The target is a PhnB-like domain-containing protein from Rhodobacterales, possibly one domain of a longer chain. The binder is a nanobody, a single antibody domain that grips mostly with three loops, CDR1 to CDR3.

Target sequence: MPIPYLHFQGHCAEALALYADIFGATDLQLMRYADAPDVDDTLRDPTRIIHGQLTLPDGVLMASDYPPGMTGDPQAAVSIMQVTDTLAEGRRIFAALAAGGAVVQDFGSTSFSRGFGMLRDRYGTHWMISVAAEDPLDATADA

Starting binder sequence: DVQLQASGGGSVQAGGSLRLSCVASQNLPLSDSAGWYRQVPGSQRERVALIFRDITDYAGSVEGRFTISRDNAKNSIYLQMNNLKPEDSAVYYCRASKDKIYWGQGTQVTVSS

Structure prediction before any mutation:
Amino acid sequence: MPIPYLHFQGHCAEALALYADIFGATDLQLMRYADAPDVDDTLRDPTRIIHGQLTLPDGVLMASDYPPGMTGDPQAAVSIMQVTDTLAEGRRIFAALAAGGAVVQDFGSTSFSRGFGMLRDRYGTHWMISVAAEDPLDATADA
Amino acid sequence: DVQLQASGGGSVQAGGSLRLSCVASQNLPLSDSAGWYRQVPGSQRERVALIFRDITDYAGSVEGRFTISRDNAKNSIYLQMNNLKPEDSAVYYCRASKDKIYWGQGTQVTVSS
Repeated sequence: MPIPYLHFQGHCAEALALYADIFGATDLQLMRYADAPDVDDTLRDPTRIIHGQLTLPDGVLMASDYPPGMTGDPQAAVSIMQVTDTLAEGRRIFAALAAGGAVVQDFGSTSFSRGFGMLRDRYGTHWMISVAAEDPLDATADA
Repeated sequence: DVQLQASGGGSVQAGGSLRLSCVASQNLPLSDSAGWYRQVPGSQRERVALIFRDITDYAGSVEGRFTISRDNAKNSIYLQMNNLKPEDSAVYYCRASKDKIYWGQGTQVTVSS
């Protein structure tokens, strides 16, 4: 199963902590460059994250900051899609991620979803939030 | 040392109210985001309320009855629980994230019919 791996420019710790709260993560682990066992002393930094991992009820999200002193590529041309079971959950997640960021497409009904929206959060991560389709073959009703 | 300390649980009749408090050590600021979760034995912890900056979020089962609030000066969050129902009986935990997920010790809420 592929796992999204995000690259941040120094805000990995803050971003993963935010996502942990929004998505109700079951675990959050961060390793700073300063604490890494096999890192050159010139790269030791107390704020930048060499590896971070977020365990969600239904998946895993990984991330890091680029090494101290390095400017890497920003996140671009990729979105993480979060599917939700209900409109209420979708609206709540969309609003929480959009705070301090930019809305690309307001959360609302579309031809393919009863709730869909697109945003870039304040850390640069692009999200699509979509409510699960009520597939005729899906016996689970979503209210 | 990072600590979350929850309090304010107790027994109450259905229709009653309780207010939960959670105080965090200063090296775990609750000024950005924090929340309340609850757990019935044998079940997973479920989110009850989240406060993130100026946004609050509630589980559908408690919306309109529970209110989360924050006092930054005391590094504290609160959960005002009104019109309590027997199904609200659970251990309530406060939670915050920083370098890992921090949980309070939990406080028992028991609502009798």

Binder residues are numbered sequentially along the chain shown, not by an antibody scheme. Structures and outcomes alike are computed, not measured: each effect on binding is a calculation, based on how a structure prediction model rated the interface.

In the starting model, CDR3 does much of the holding. The binder's R95 hydrogen-bonds to the backbone of the target's A20 and A25, S97 reaches A17 and D21, and I101 lies against A25, T26, D27 and L28. From CDR2, L50 rests on D21, F52 on L18 and A99, and D57 forms a salt bridge with R92. From CDR1, S33 hydrogen-bonds to D21 and D32 pairs with R122. Each trial below edits the best design so far, the current lead.

## Trial 1: D to N at position 99

The binder's D99, in CDR3, only grazes the target's L28, Q29 and L30. Does changing D to N reduce binding to the target?

Yes, the prediction is a large reduction, and the starting design remains the current lead. The model can no longer place the binder with confidence. Such light contacts don't explain so big a loss; the edit does remove a negative charge, which may matter.

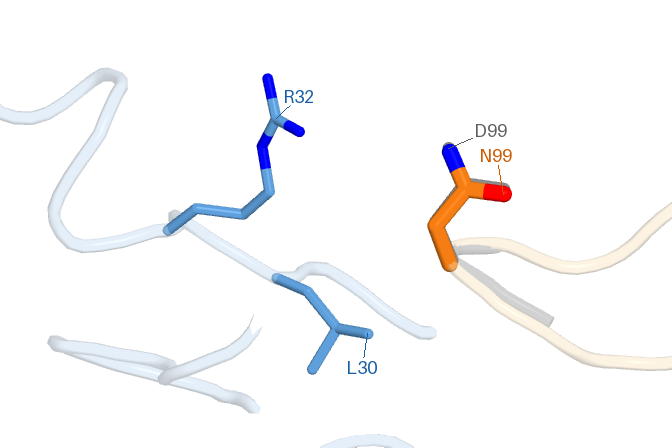
D to N at binder position 99, near the target's L30 and R32; old side chain gray, new one orange, target residues blue. Throughout, dashed lines are the polar contacts of just the one model drawn; only those that persist from model to model count as bonds in the text.

## Trial 2: F to L at position 52

F52, in CDR2, lies against the target's L18 and A99. True or false: the F to L variant would outperform the current lead in binding the target.

True, it is predicted to outperform it, and it becomes the current lead. L52 now rests on the target's D21 and I22. Perhaps the smaller, still greasy side chain settles better beside I22.

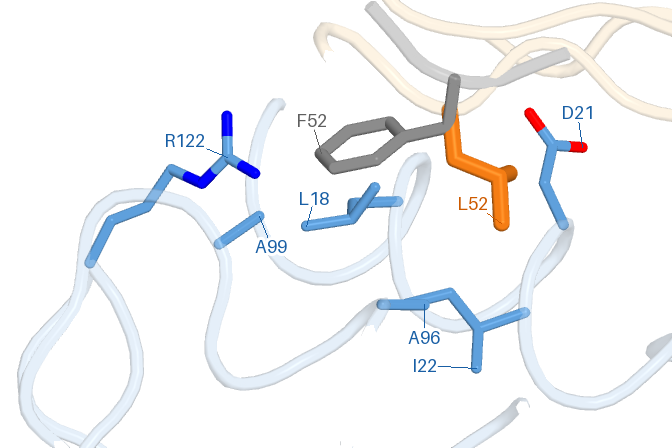
F to L at binder position 52, with the target's L18, D21, I22, A96, A99 and R122.

## Trial 3: I to V at 55, R to K at 95, D to I at 99, I to M at 101

Before the edits, the binder's I55 packs against the target's A95 and A99, R95 bonds to the backbone of A20 and A25 and touches G24, D99 grazes L28 to L30, and I101 covers A25, T26 and D27. With respect to the target, would you kindly let me know whether this four-edit variant is predicted to be an improvement on the current lead?

No, it is a long step backward, and the lead stays. No reliable docked arrangement emerges. Four edits came together, so the blame can't be assigned here.

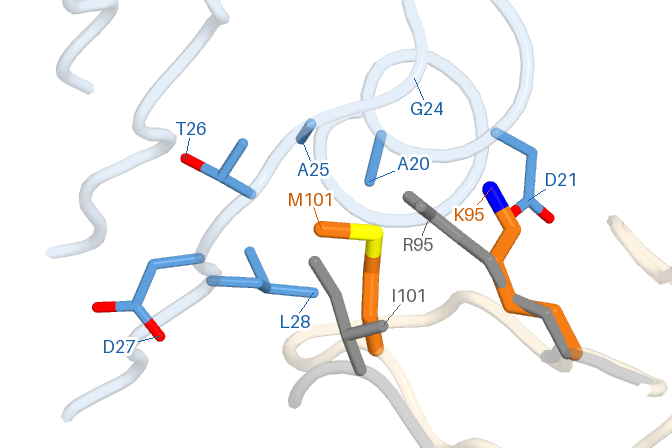
I to M at 101 and R to K at 95, laid onto the earlier pose, with the target's A20, D21, G24, A25, T26, D27 and L28.

## Trial 4: I to Y at position 101

The binder's I101, in CDR3, sits against the target's A25, T26 and D27. Does changing I to Y reduce the binder's affinity for the target?

Yes, the predicted reduction is large, and the lead is unchanged. The modelled interface loses its certainty. Tyrosine is bulkier than isoleucine and carries a polar hydroxyl, so it probably fits this spot poorly.

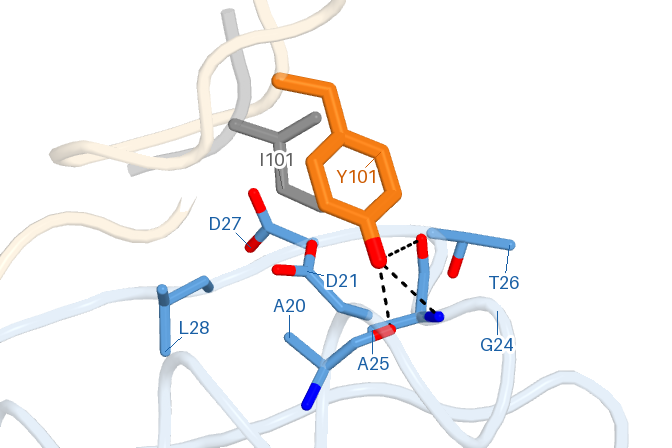
I to Y at binder position 101, with the target's A20, D21, G24, A25, T26, D27 and L28.

## Trial 5: S to T at 33, L to D at 50, I to M at 55, S to P at 97

Here S33 and S97 both hydrogen-bond to the target's D21, and S97 also touches A17. L50 brushes D21 and R92, while I55 packs on A95 and A99. Do these four edits together reduce binding to the target?

Yes, by a wide margin in the prediction, so the lead carries on unedited. The model offers no trustworthy pose. An acid at 50 would sit near the acidic D21, which may hurt, but the trial doesn't separate the four edits.

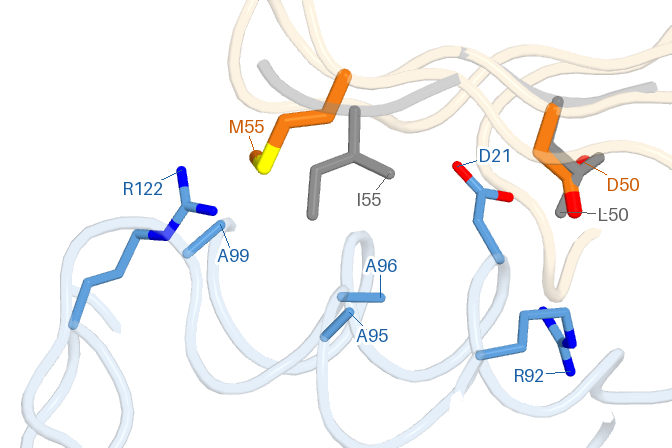
I to M at 55 and L to D at 50, laid onto the earlier pose, with the target's D21, R92, A95, A96, A99 and R122.

## Trial 6: S to Q at position 97

The binder's S97 packs on the target's A17 and hydrogen-bonds to D21. True or false: the S to Q variant would outperform the current lead in binding the target.

False, it is predicted to underperform badly, and the lead stands. The binder's placement becomes uncertain. Glutamine can still hydrogen-bond, so its extra size against A17 is the likelier problem.

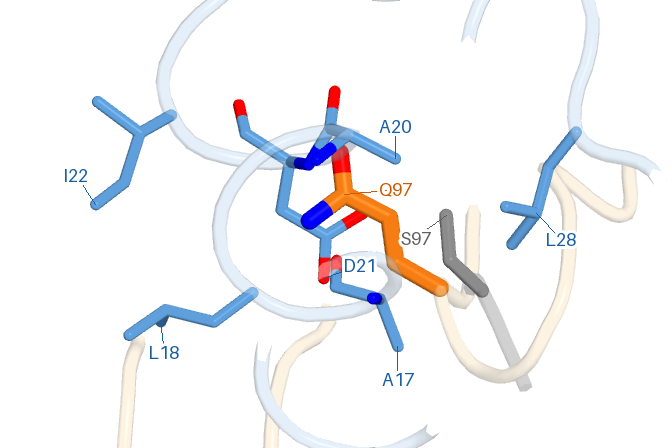
S to Q at binder position 97, laid onto the earlier pose, with the target's A17, L18, A20, D21, I22 and L28.

## Trial 7: L to R at position 50

L50, in CDR2, lightly touches the target's D21 and R92. With respect to the target, would you kindly let me know whether the L to R variant is predicted to be an improvement on the current lead?

No, a large step backward, and the lead is kept. The prediction no longer settles on one way of docking. The new positive charge would lie near R92, which is also positive, and the two may repel.

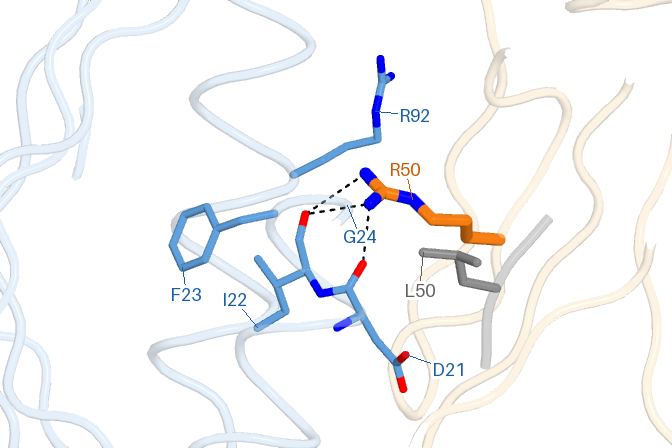
L to R at binder position 50, with the target's D21, I22, F23, G24 and R92.

## Trial 8: R to K at position 95

The binder's R95 hydrogen-bonds to the backbone of the target's A20 and A25 and packs on G24. Does changing R to K reduce the binder's affinity for the target?

Yes, the expected loss is large, and the lead holds its place. Confidence in the pose is gone. Lysine keeps the charge but offers fewer hydrogen bonds than arginine, which is probably what counts. This edit was also part of trial 3, and here it is damaging by itself.

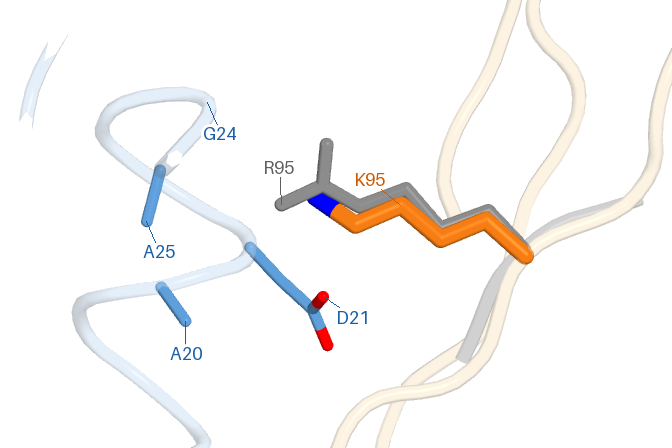
R to K at binder position 95, with the target's A20, D21, G24 and A25.

## Trial 9: L to P at 50, D to E at 99

L50 brushes the target's D21 and R92, and D99 grazes L28, Q29 and L30. Does this pair of edits reduce binding to the target?

Yes, the computed drop is large, and the lead is not replaced. No dependable interface is modelled. Proline stiffens the backbone and may disturb CDR2, though the longer acid at 99 could share the blame.

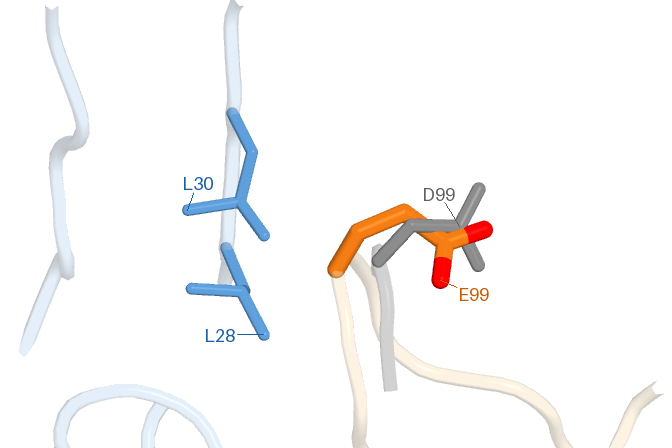
D to E at binder position 99, laid onto the earlier pose, with the target's L28 and L30.

## Trial 10: L to E at position 52

The binder's L52, gained in trial 2, packs on the target's D21 and I22. True or false: the L to E variant would outperform the current lead in binding the target.

False, it is predicted to fall far short, and the lead remains. The model can't commit to a pose. Glutamate puts a negative charge beside the greasy I22 and the equally negative D21, a likely mismatch.

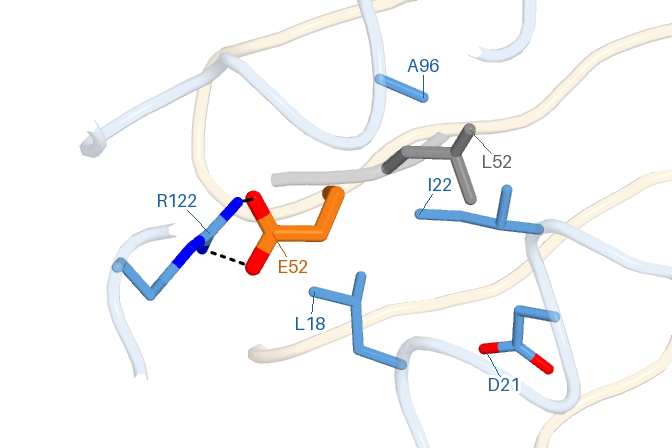
L to E at binder position 52, with the target's L18, D21, I22, A96 and R122.

## Trial 11: A to R at 34, I to V at 55, R to Y at 95, S to Y at 97

A34 lightly touches the target's D21, and I55 packs on A95 and A99. R95 holds the backbone of A20 and A25, and S97 meets A17 and D21. With respect to the target, would you kindly let me know whether this variant is predicted to be an improvement on the current lead?

No, it is a major step backward, and the lead is retained. Nothing about the docking is certain any more. Large side chains replace small ones at 34 and 97, so crowding is possible, but no single edit can be singled out.

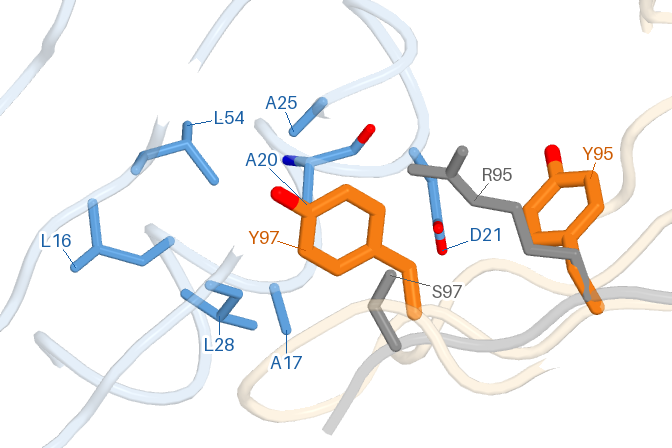
S to Y at 97 and R to Y at 95, laid onto the earlier pose, with the target's L16, A17, A20, D21, A25, L28 and L54.

## Trial 12: L to I at 50, L to I at 52, R to T at 95, K to N at 98

L50 brushes the target's D21 and R92, L52 packs on D21 and I22, R95 bonds to the backbone of A20 and A25, and K98 skims A13, A17, L28 and L30. Do these edits reduce the binder's affinity for the target?

Yes, strongly, according to the prediction, and the lead survives. The pose is again unreliable. Threonine lacks arginine's charge and reach, and since even lysine fails at 95, that edit may be enough; the others remain untested alone.

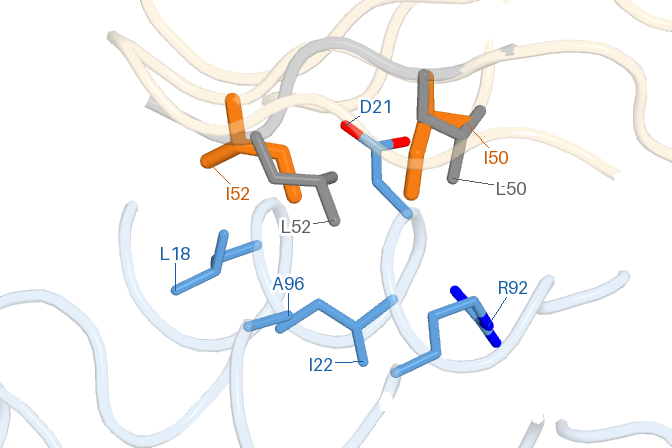
L to I at 52 and at 50, laid onto the earlier pose, with the target's L18, D21, I22, R92 and A96.

## Trial 13: S to N at position 33

The binder's S33, in CDR1, hydrogen-bonds to the target's D21 and packs on it. Does changing S to N reduce binding to the target?

No, it is predicted to increase it, and this variant becomes the current lead. N33 itself makes only light contact with A17, L18 and D21. Elsewhere, the binder's D54 gains a salt bridge with R122 and I55 packs on A96, which may more than repay the lost hydrogen bond.

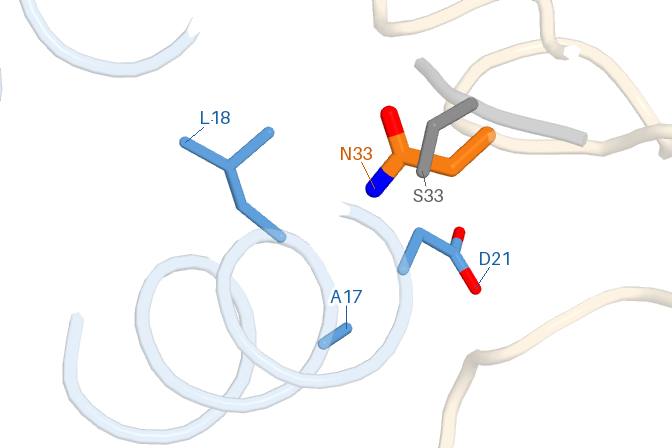
S to N at binder position 33, with the target's A17, L18 and D21.

## Trial 14: R to L at 53, K to R at 100

The binder's R53 packs on the target's R122, a like charge, and hydrogen-bonds to Y123. K100 barely reaches L28. True or false: this two-edit variant would outperform the current lead in binding the target.

True, the model expects it to, and it takes over as the current lead. L53 packs on L18 and R122, while R100 touches L28 as lightly as K100 did. Relief of the repulsion at R122 is a plausible reason, though the edits weren't tested apart.

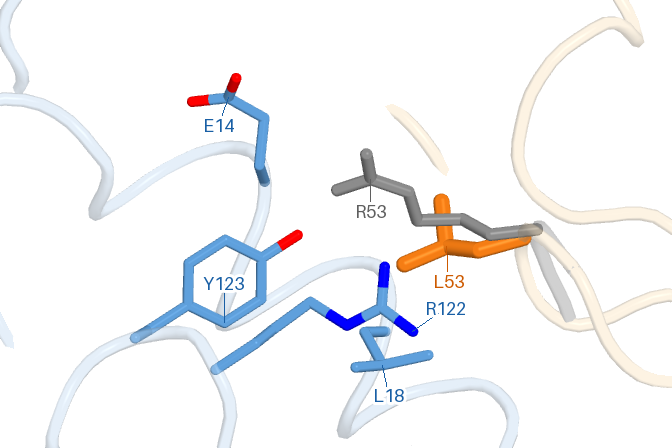
R to L at binder position 53, with the target's E14, L18, R122 and Y123.

## Trial 15: S to T at 31, D to E at 32, L to F at 52, L to R at 53

S31 and D32 have no steady contact with the target in the current lead. L52 packs on L18 and D21, and L53 on L18 and R122. With respect to the target, would you kindly let me know whether this variant is predicted to be an improvement on the current lead?

Yes, an improvement, and it becomes the current lead. The whole pose shifts. T31 hydrogen-bonds to the target's D21, F52 packs on A95 and A96, and R53 now only skims A99; E32 still has no steady contact. N33 reaches I22, Y37 touches G24 and L50 packs on R92, while D54 loses its salt bridge with R122. The new contacts may outweigh the lost ones, but the four edits share the credit.

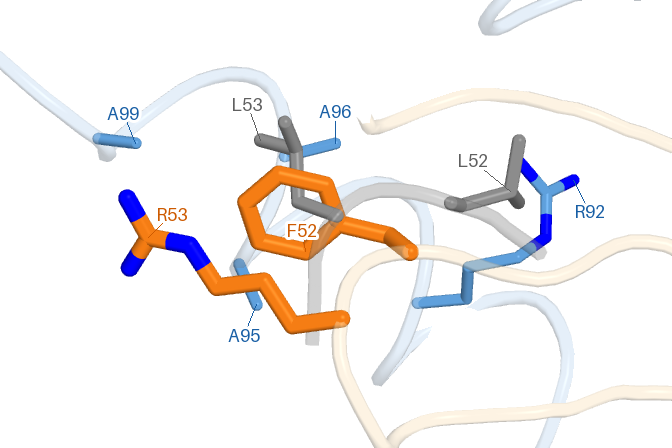
L to F at 52 and L to R at 53, with the old binder laid onto the new pose, near the target's R92, A95, A96 and A99.

## Trial 16: R to S at position 95

The binder's R95 bonds to the backbone of the target's A20 and A25, packs on G24, and now also forms a salt bridge with D21. Does changing R to S reduce the binder's affinity for the target?

Yes, the predicted reduction is large, and the lead is not displaced. The model loses its grip on the pose. Serine is short and uncharged, so it can't make that salt bridge.

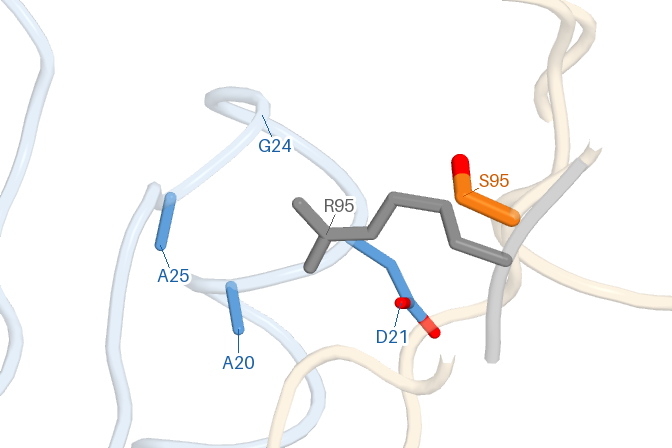
R to S at binder position 95, laid onto the earlier pose, with the target's A20, D21, G24 and A25.

## The best design and what the target wants

The best design overall is the one from trial 15, predicted to be far better than the start. It differs from the start at four positions: T31, E32, N33 and R100. F52 and R53 are back to their starting residues, in a shifted pose.

Final binder sequence: DVQLQASGGGSVQAGGSLRLSCVASQNLPLTENAGWYRQVPGSQRERVALIFRDITDYAGSVEGRFTISRDNAKNSIYLQMNNLKPEDSAVYYCRASKDRIYWGQGTQVTVSS

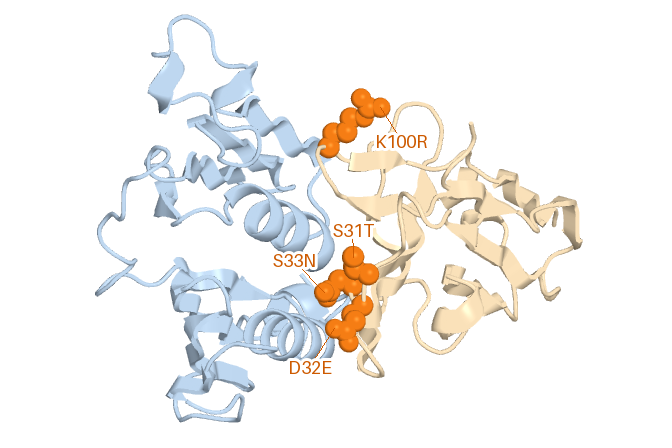
The whole final complex, target pale blue and binder pale orange, with the side chains that differ from the start as orange spheres.

The predictions favor a CDR3 that is left largely alone. Position 95 wants arginine, for its charge and its hydrogen bonds to the backbone of the target's A20 and A25; lysine and serine each fail there alone. Position 97 wants a small polar residue, serine, beside A17 and D21; glutamine alone is too much. Position 101 wants a greasy, non-aromatic side chain, isoleucine, against A25 to L28. Position 99 favors aspartate, though its contacts don't show why.

In CDR2, leucine suits position 50, and arginine there is best avoided. Position 52 wants a greasy side chain: leucine or phenylalanine, depending on the pose, but not glutamate. At 53, avoid holding a positive charge against the target's R122; arginine is tolerated once the pose moves it away. D57, never edited, pairs with R92 and is sensibly kept. I55 packs on the helix carrying R91 and R92, but its replacements were only tried in company.

In CDR1, asparagine at 33 is favored over serine. Threonine at 31 gains a hydrogen bond to D21, though its own share of the benefit is unknown.